# A nanobody on the ribonuclease P protein

The starting design was a 119-residue nanobody modelled against the protein component of ribonuclease P from Coriobacteriales. All structures and binding effects described here were predicted by computation, and none is an experimental finding.

Target sequence: METIKSKRDFERVFRGGKRLNHPLVRLTVSPVEGDGVGRVAYVAAKKLGCAPHRNRCKRVLRAAAAEAGFPPEGFDVILFSTPATYEATSHEVAAVLAKLRKRINA

Starting nanobody sequence: QVQLQESGGGLVQAGGSLRLSCAASGSTDSIYTMGWYRQAPGKLRELVAAISTDGDAHYADSVKGRFTISRDNAKNTVYLQMNSLKAEDTAVYYCNAGVEYGNGDYYYWGQGTQVTVSS

Here is the predicted structure of the unmutated complex.
Amino acid sequence: METIKSKRDFERVFRGGKRLNHPLVRLTVSPVEGDGVGRVAYVAAKKLGCAPHRNRCKRVLRAAAAEAGFPPEGFDVILFSTPATYEATSHEVAAVLAKLRKRINA
Amino acid sequence: QVQLQESGGGLVQAGGSLRLSCAASGSTDSIYTMGWYRQAPGKLRELVAAISTDGDAHYADSVKGRFTISRDNAKNTVYLQMNSLKAEDTAVYYCNAGVEYGNGDYYYWGQGTQVTVSS
């Protein structure tokens, strides 16, 4: 996972952000403060307990975010793996992220 | 903790239909996704279908157009309607749930229910 620079910023987005749930990816999104550019963090569930499994999920999420042009301008985003992320291709997840982008301001 | 109880498996003729149910109990308020996986002997467990609390569904290519996943209004039970069943659908079907707690996400699995498709 690419680490969010501060624990405070991660917790702000995690606790106060808007949640969007899809079977292949879950995200939490919050407007950036001031004129900052958006940032992305990647989280894989710790319950899986297996570093290679978690690392694959993060790799899929990171590639999908790059393909989908995440984060949207003006937003901080946390992307979470789901039970289905491990088997998903980055292209499938990127298509989902494009869909979810439309709901951020809805 | 979340417990998942599957039901509805059985023996069915090719071309037939079957409906699986999965009821969740326990700390269900934090479930964000539920779904079905299957495992045939000698094969890896694979995703069949999943549905989020936001209502989005995802299907494996091998079941698109034949299987439908749905949730009831209580959001504690999901169903898998399986139509036009084929021999290759024979497997143990497992319910799964993704759950968000304040300290992270957890995944839970049911015990599995056998589906056998005969010709």
């Amino acid at each position: 996972m690419e680490t969010i620079k501060s624990k405070r910023d991660f917790e702000r987005v995690f606790r106060g952000g808007k949640r969007l749930n899809h079977p292949l990816v879950r995200l939490t999104v919050s407007p950036v403060e001031g004129d900052g550019v958006g940032r992305v963090a990647y989280v894989a569930a710790k319950k899986l307990g297996c570093a290679p499994h978690r690392n694959r999920c993060k790799r899929v999420l990171r590639a999908a975010a790059a393909e989908a042009g995440f984060p949207p301008e003006g937003f901080d985003v946390i992307l979470f793996s789901t039970p289905a992320t491990y088997e998903a291709t980055s292209h499938e997840v990127a298509a989902v992220l494009a869909k979810l982008r439309k709901r951020i301001n809805a | 903790q979340v417990q998942l109880q599957e039901s509805g498996g059985g023996l069915v003729q090719a071309g037939g239909s079957l409906r699986l149910s999965c009821a969740a109990s326990g700390s269900t308020d934090s479930i964000y996704t539920m779904g079905w996986y299957r495992q045939a002997p000698g094969k890896l467990r694979e995703l069949v279908a999943a549905i989020s609390t936001d209502g989005d569904a995802h299907y494996a290519d091998s079941v698109k157009g034949r299987f439908t996943i749905s949730r009831d209004n209580a959001k504690n039970t999901v169903y898998l309607q399986m139509n036009s069943l084929k021999a290759e659908d024979t497997a143990v079907y497992y319910c799964n749930a993704g759950v968000e707690y304040g300290n992270g996400d957890y995944y839970y699995w049911g015990q599995g229910t056998q589906v056998t498709v005969s010709s």

Residues are numbered sequentially along each chain, without an antibody numbering scheme. The nanobody's CDR2 lay along the target's Asn21 to Leu24, with Tyr32 of CDR1 alongside. Framework residues Tyr37 and Leu47 hydrogen-bonded to the target around Pro83, Ala84 and Glu87. CDR3 set acidic side chains against the target's Arg19 and Arg26, and tyrosines near its Lys47 and Leu48. Each candidate was made from the best design so far, the baseline, and compared with it.

## CDR2 and its neighbours

The first candidate carried Ser52→Gly/Asp105→Leu/Tyr107→Phe. Ser52 had hydrogen-bonded to the backbone of target Asn21, Asp105 had paired with target Arg26, and Tyr107 had bonded to the backbone of target Ser81. Binding was predicted to be severely impaired, and no reliable pose emerged. Each swap removed a polar group, so the losses may have compounded.

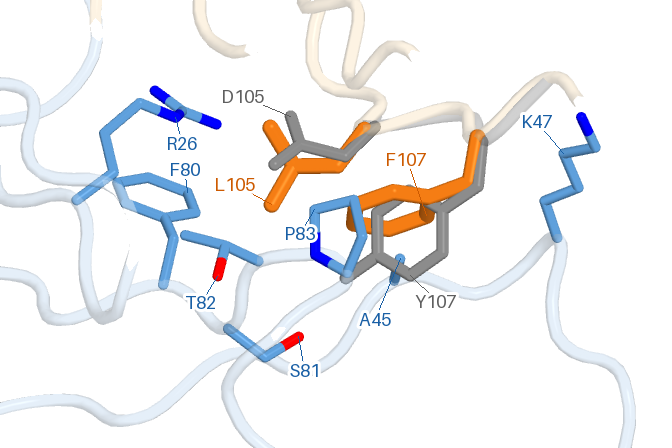
Tyr107→Phe and Asp105→Leu, overlaid on the earlier pose near target Arg26 and Ser81, with old side chains gray, new ones orange and target residues blue. These views use one predicted model apiece and draw its polar contacts as dashes; a bond that most other predictions lack is treated as absent in the text.

Tyr32→Phe/Ile51→Asn/Ser52→Ile changed a ring resting on target Asn21, Arg26 and Thr82, a residue grazing target Pro23, and the same serine. The combination was predicted to impair binding. Phe32 kept only Arg26, Ile52 packed without hydrogen-bonding, and the pose shifted, breaking the framework's hydrogen bonds. The missing hydroxyls may have helped to position the nanobody.

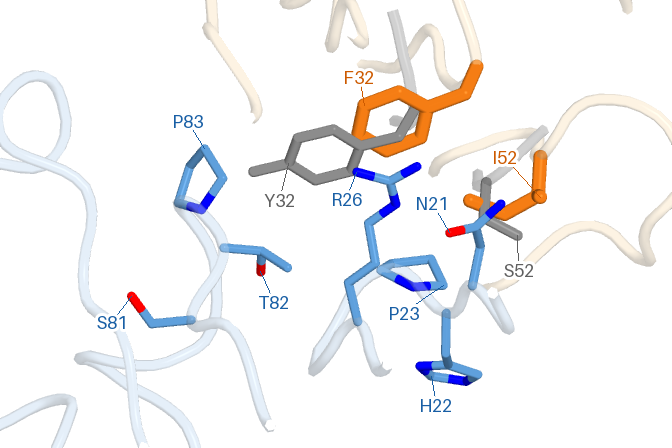
Ser52→Ile and Tyr32→Phe beside target Asn21, Pro23 and Arg26.

Ala57→Thr enlarged a CDR2 residue that only brushed target Pro23. This swap was predicted to improve binding and entered the baseline. Thr57 also brushed target His22, but so faint a contact hardly explains the gain.

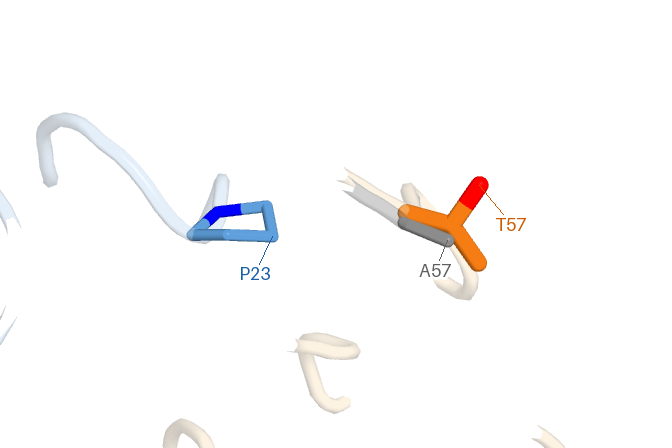
Ala57→Thr beside target Pro23.

## The rim and the CDR2 aspartates

Thr28→Ile in CDR1 came with Tyr101→Arg/Gly102→Tyr in CDR3, all at positions lacking steady target contact. Predicted binding improved, and all three were carried forward. Arg101 and Tyr102 merely grazed target Phe14, while some packing on target Thr82 and Pro83 was lost, leaving the benefit unexplained.

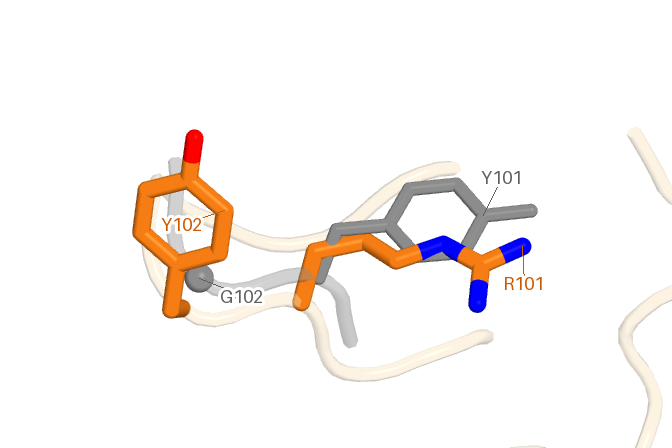
Gly102→Tyr and Tyr101→Arg, with no target residue close enough to show.

Next came Asp29→Ser/Thr53→Ser/Tyr102→Arg. Asp29 had no lasting contact, Thr53 hydrogen-bonded to target Asn21, and Tyr102 skimmed target Phe14. The candidate was predicted to improve binding and became the baseline. Ser53 kept the hydrogen bond, and Tyr32 regained target Thr82. Arg102 sat near the like-charged target Arg15, normally a liability, and no single swap could be credited.

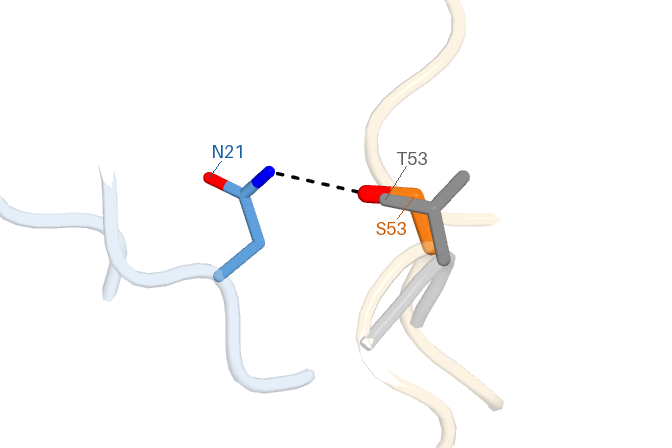
Thr53→Ser beside target Asn21.

In Asp54→Ser/Asp56→Gly/Arg102→Gly, the residues replaced had respectively bonded to the backbone of target Asn21, formed a salt bridge with target Arg103, and approached target Arg15. A steep loss of binding was predicted, with no dependable pose. Losing both CDR2 carboxylates against a basic surface probably outweighed any relief of repulsion.

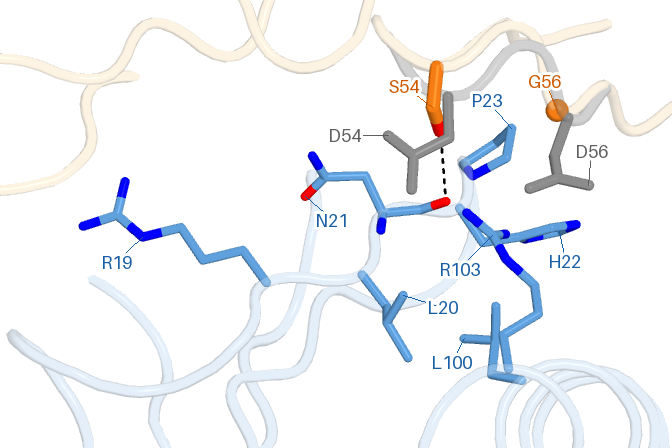
Asp56→Gly and Asp54→Ser near target Asn21, His22 and Arg103.

## The tyrosines and surrounding loops

Tyr32→Ile/Thr57→Pro/Asn96→Trp altered the ring spanning target Asn21, Arg26 and Thr82, a light contact with target His22 and Pro23, and a CDR3 residue against target Pro83. Together they were predicted to impair binding greatly. Ile32 reached only Arg26, and although Trp96 still met Pro83, Ser52 and Ser53 lost their hydrogen bonds to Asn21. The altered shapes may have unseated CDR2.

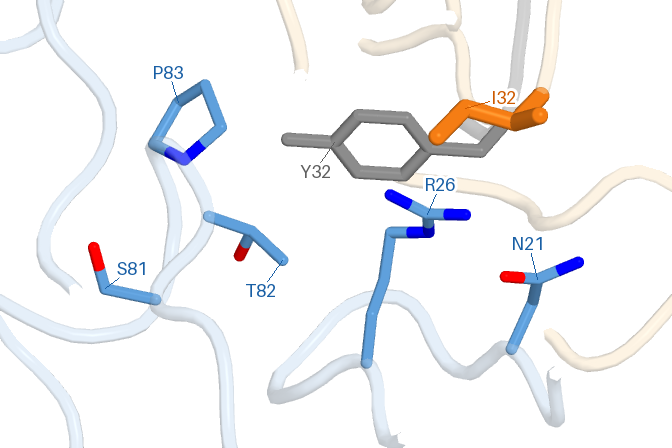
Tyr32→Ile among target Asn21, Arg26 and Thr82.

Tyr107→Phe was then tried alone. In this baseline, the tyrosine lay against target Ala45, Lys47, Leu48 and Pro83, without its earlier bond to Ser81. Predicted binding was essentially unchanged, and the baseline stood. Phe107 kept all but Ala45, suggesting that the hydroxyl was dispensable here.

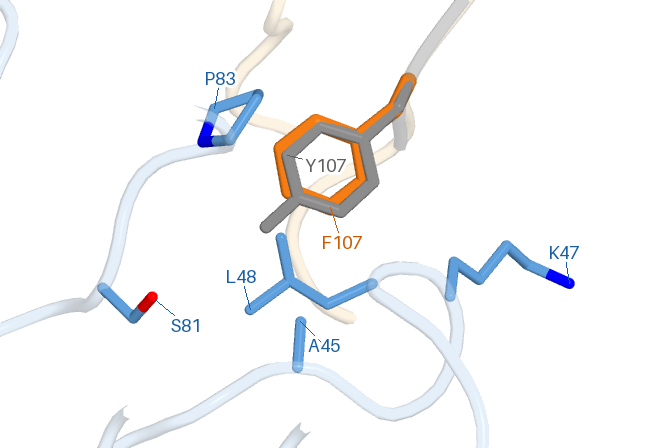
Tyr107→Phe among target Ala45, Lys47, Leu48 and Pro83.

Ile51→Ser/Asp56→Pro/Tyr107→Leu replaced that ring, the slight contact with target Pro23, and the salt bridge to target Arg103. The prediction was for sharply impaired binding, without a credible pose. Proline both removes the charge and constrains the backbone, though the other swaps could have contributed.

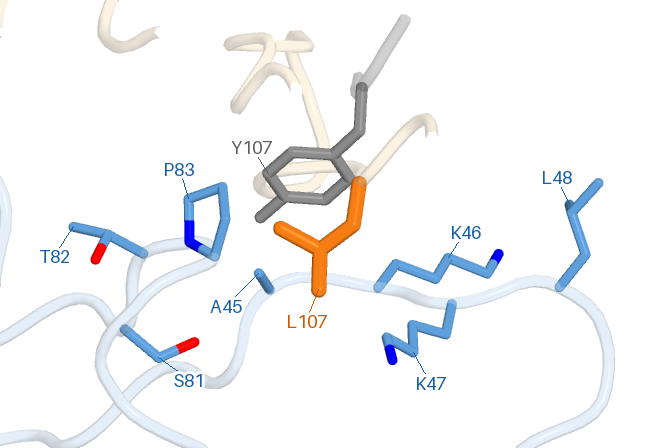
Tyr107→Leu near target Lys47, Leu48 and Pro83.

Arg101→Lys exchanged basic residues at a position just reaching target Phe14. It was predicted to leave binding about the same and was not adopted. Lys101 made the same marginal contact, consistent with a position that needed nothing specific to arginine.

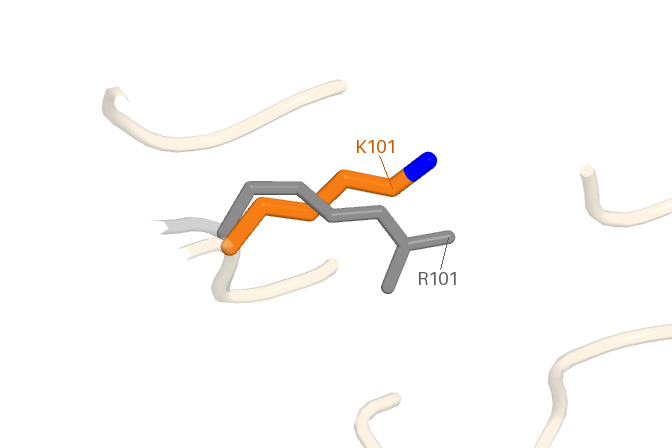
Arg101→Lys, with no target residue near enough to appear.

Tyr32→Ala/Ser52→Gly/Thr57→Arg changed the ring over target Arg26, the serine fitted against target Asn21 to Pro23, and the threonine at the edge of that stretch. Binding was predicted to be heavily impaired. Ala32 touched only Asn21, Gly52 scarcely reached Pro23, and Arg57 found no steady partner. Asp54 also left Asn21, suggesting that the smaller side chains had loosened this patch.

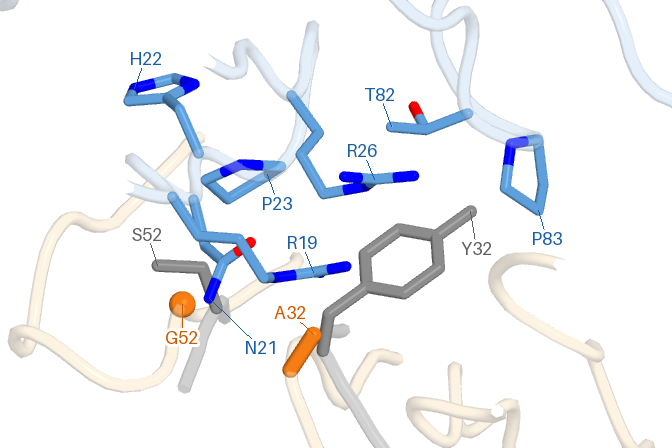
Tyr32→Ala and Ser52→Gly near target Asn21, Pro23 and Arg26.

Tyr32→Glu, on its own, put an acid in place of the ring lying on target Asn21, Arg26 and Thr82. The predicted impairment was large. Glu32 hydrogen-bonded to Asn21 but left the other two, and framework bonds to target Pro83 and Glu87 disappeared. Despite the nearby arginine, this site apparently needed a broad ring more than a negative charge.

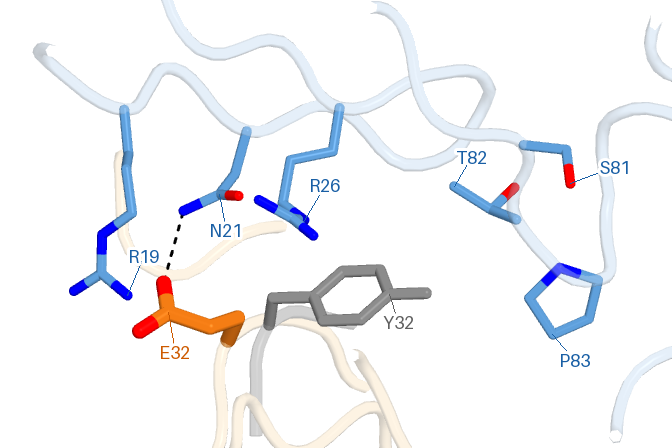
Tyr32→Glu near target Asn21, Arg26 and Thr82.

Ser52→Gly/Arg102→Ser/Tyr107→Leu removed the hydroxyl bonded to target Asn21, the charge near target Arg15, and the ring beside target Lys47. This candidate was predicted to impair binding markedly. Ser102 made no stable contact, Leu107 retained only target Leu48 and Pro83, and Ser53 and Asp54 lost their bonds to Asn21. Glycine at position 52 may again have weakened CDR2's hold.

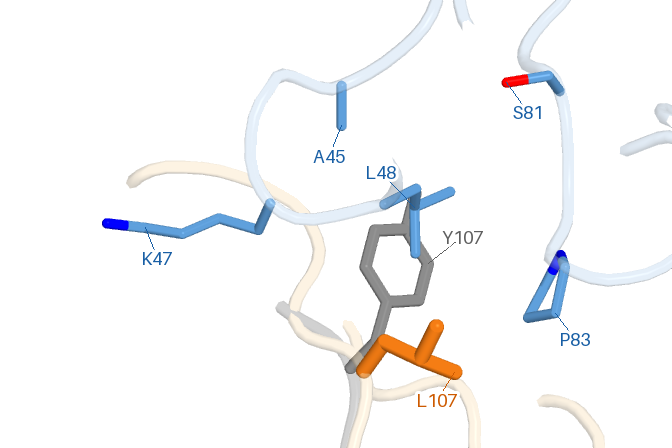
Tyr107→Leu beside target Lys47, Leu48 and Pro83.

## The acidic side chains and nearby positions

Asp56→Ala trimmed a residue that rested on target His22 and paired with target Arg103. It was predicted to impair binding. Ala56 still touched His22, and Asp54 took over the salt bridge, which may have cushioned the loss without repairing it.

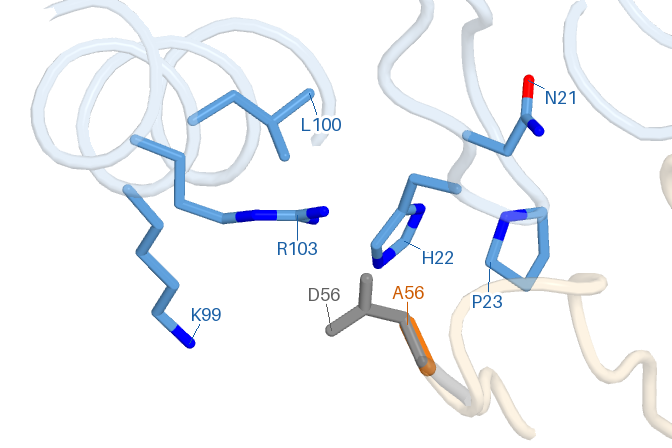
Asp56→Ala near target His22 and Arg103.

Thr57→Tyr/Glu100→Asn/Tyr106→Trp involved the light contact with target His22 and Pro23, the glutamate bridging target Arg19 and Arg26, and a ring on target Lys47. Predicted binding suffered badly. Tyr57 and Trp106 kept their predecessors' contacts, whereas Asn100 traded the salt bridges for a hydrogen bond to Arg19. The lost charge was the likeliest cause, though it was not isolated.

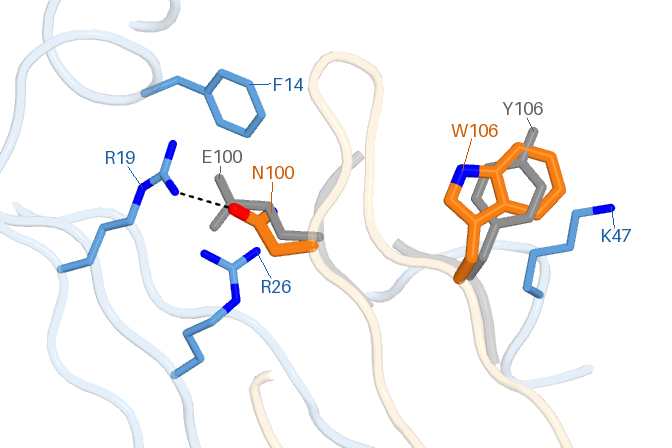
Glu100→Asn and Tyr106→Trp near target Arg19, Arg26 and Lys47.

Tyr32→Gly/Thr33→Arg/Asp54→Ser replaced two partners of target Asn21 and, at position 33, a residue skimming target Pro23 and Pro83. The swaps were predicted to impair binding profoundly, and no trustworthy pose was found. Removing the ring while adding a long, positive side chain plausibly spoiled both shape and charge matching.

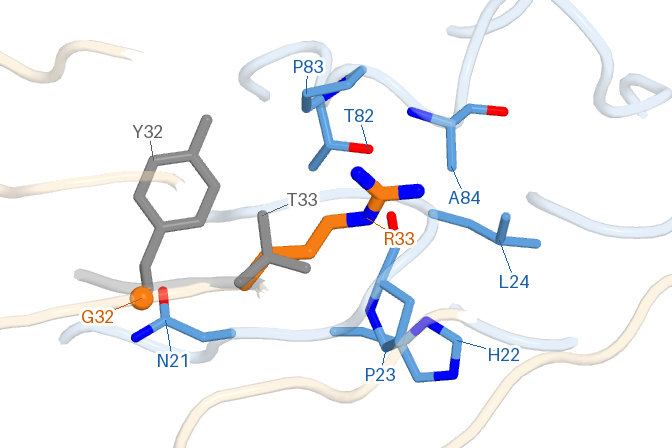
Tyr32→Gly and Thr33→Arg, overlaid on the earlier pose near target Asn21, Pro23 and Pro83.

Asp105→Thr neutralized a salt-bridge partner of target Arg26. This lone swap was predicted to impair binding severely. Thr105 still hydrogen-bonded to the arginine, but framework bonds to target Pro83 and Glu87 were lost. A neutral hydrogen bond seemed a poor substitute for the ion pair.

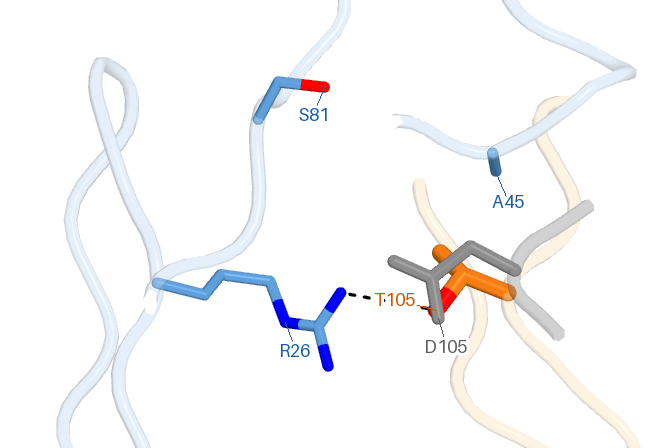
Asp105→Thr beside target Arg26.

Asn96→Ile/Glu100→Trp/Arg101→Ala changed residues that had respectively touched target Pro83, bridged target Arg19 and Arg26, and grazed target Phe14. Binding was predicted to be greatly impaired. Ile96 and Ala101 kept similar contacts, while Trp100 spread across the target's Phe14, Arg19, Arg26, Thr28 and Phe80. The wider packing apparently could not make up for the salt bridges, although the other swaps may have shared responsibility.

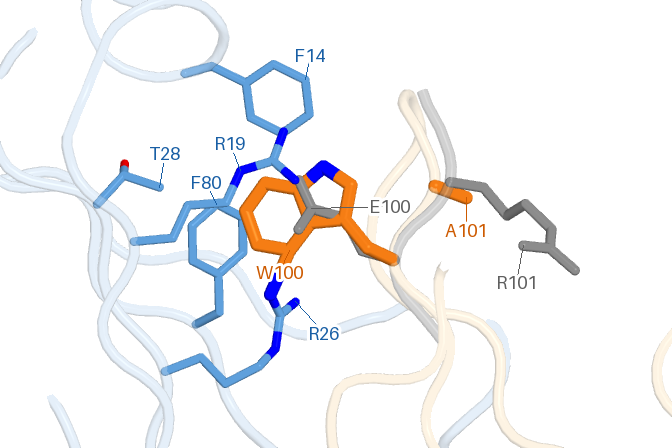
Glu100→Trp and Arg101→Ala near target Phe14, Arg19, Arg26 and Phe80.

## What the target asks of a binder

The best design was the baseline established by the fifth candidate. It carried Thr28→Ile/Asp29→Ser/Thr53→Ser/Ala57→Thr/Tyr101→Arg/Gly102→Arg and was predicted to bind far better than the start, with a confidently modelled interface.

Final nanobody sequence: QVQLQESGGGLVQAGGSLRLSCAASGSISSIYTMGWYRQAPGKLRELVAAISSDGDTHYADSVKGRFTISRDNAKNTVYLQMNSLKAEDTAVYYCNAGVERRNGDYYYWGQGTQVTVSS

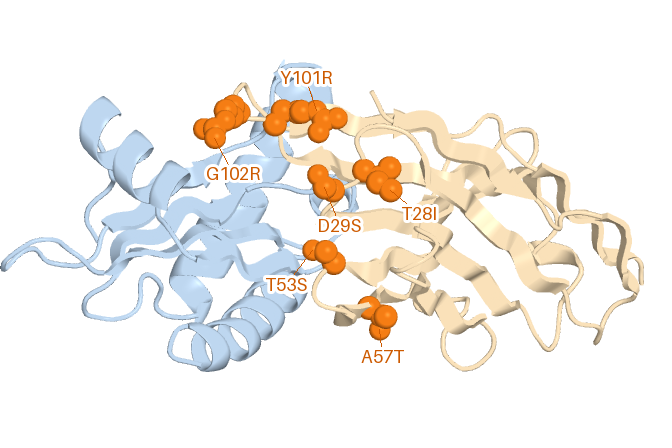
The final complex, with the target pale blue, the nanobody pale orange and side chains differing from the start as orange spheres.

The predictions favored acidic binder residues facing the target's arginines: Asp105 at Arg26, Asp56 at Arg103 and, on evidence from combined swaps only, Glu100 between Arg19 and Arg26. They favored Tyr32 across target Asn21, Arg26 and Thr82, and an aromatic residue at position 107, where phenylalanine served about as well as tyrosine. Small polar side chains at CDR2 positions 52 to 54 appeared to suit target Asn21, with either serine or threonine bonding from position 53. Framework Tyr37 and Leu47 were never swapped, but their hydrogen bonds often vanished in poorer candidates.

The predicted gains came mainly from the rim, for reasons the contacts left unclear. The models argued against neutralizing the interface acids, giving up the ring at position 32 or removing the hydroxyl at position 52, even when new contacts appeared in exchange.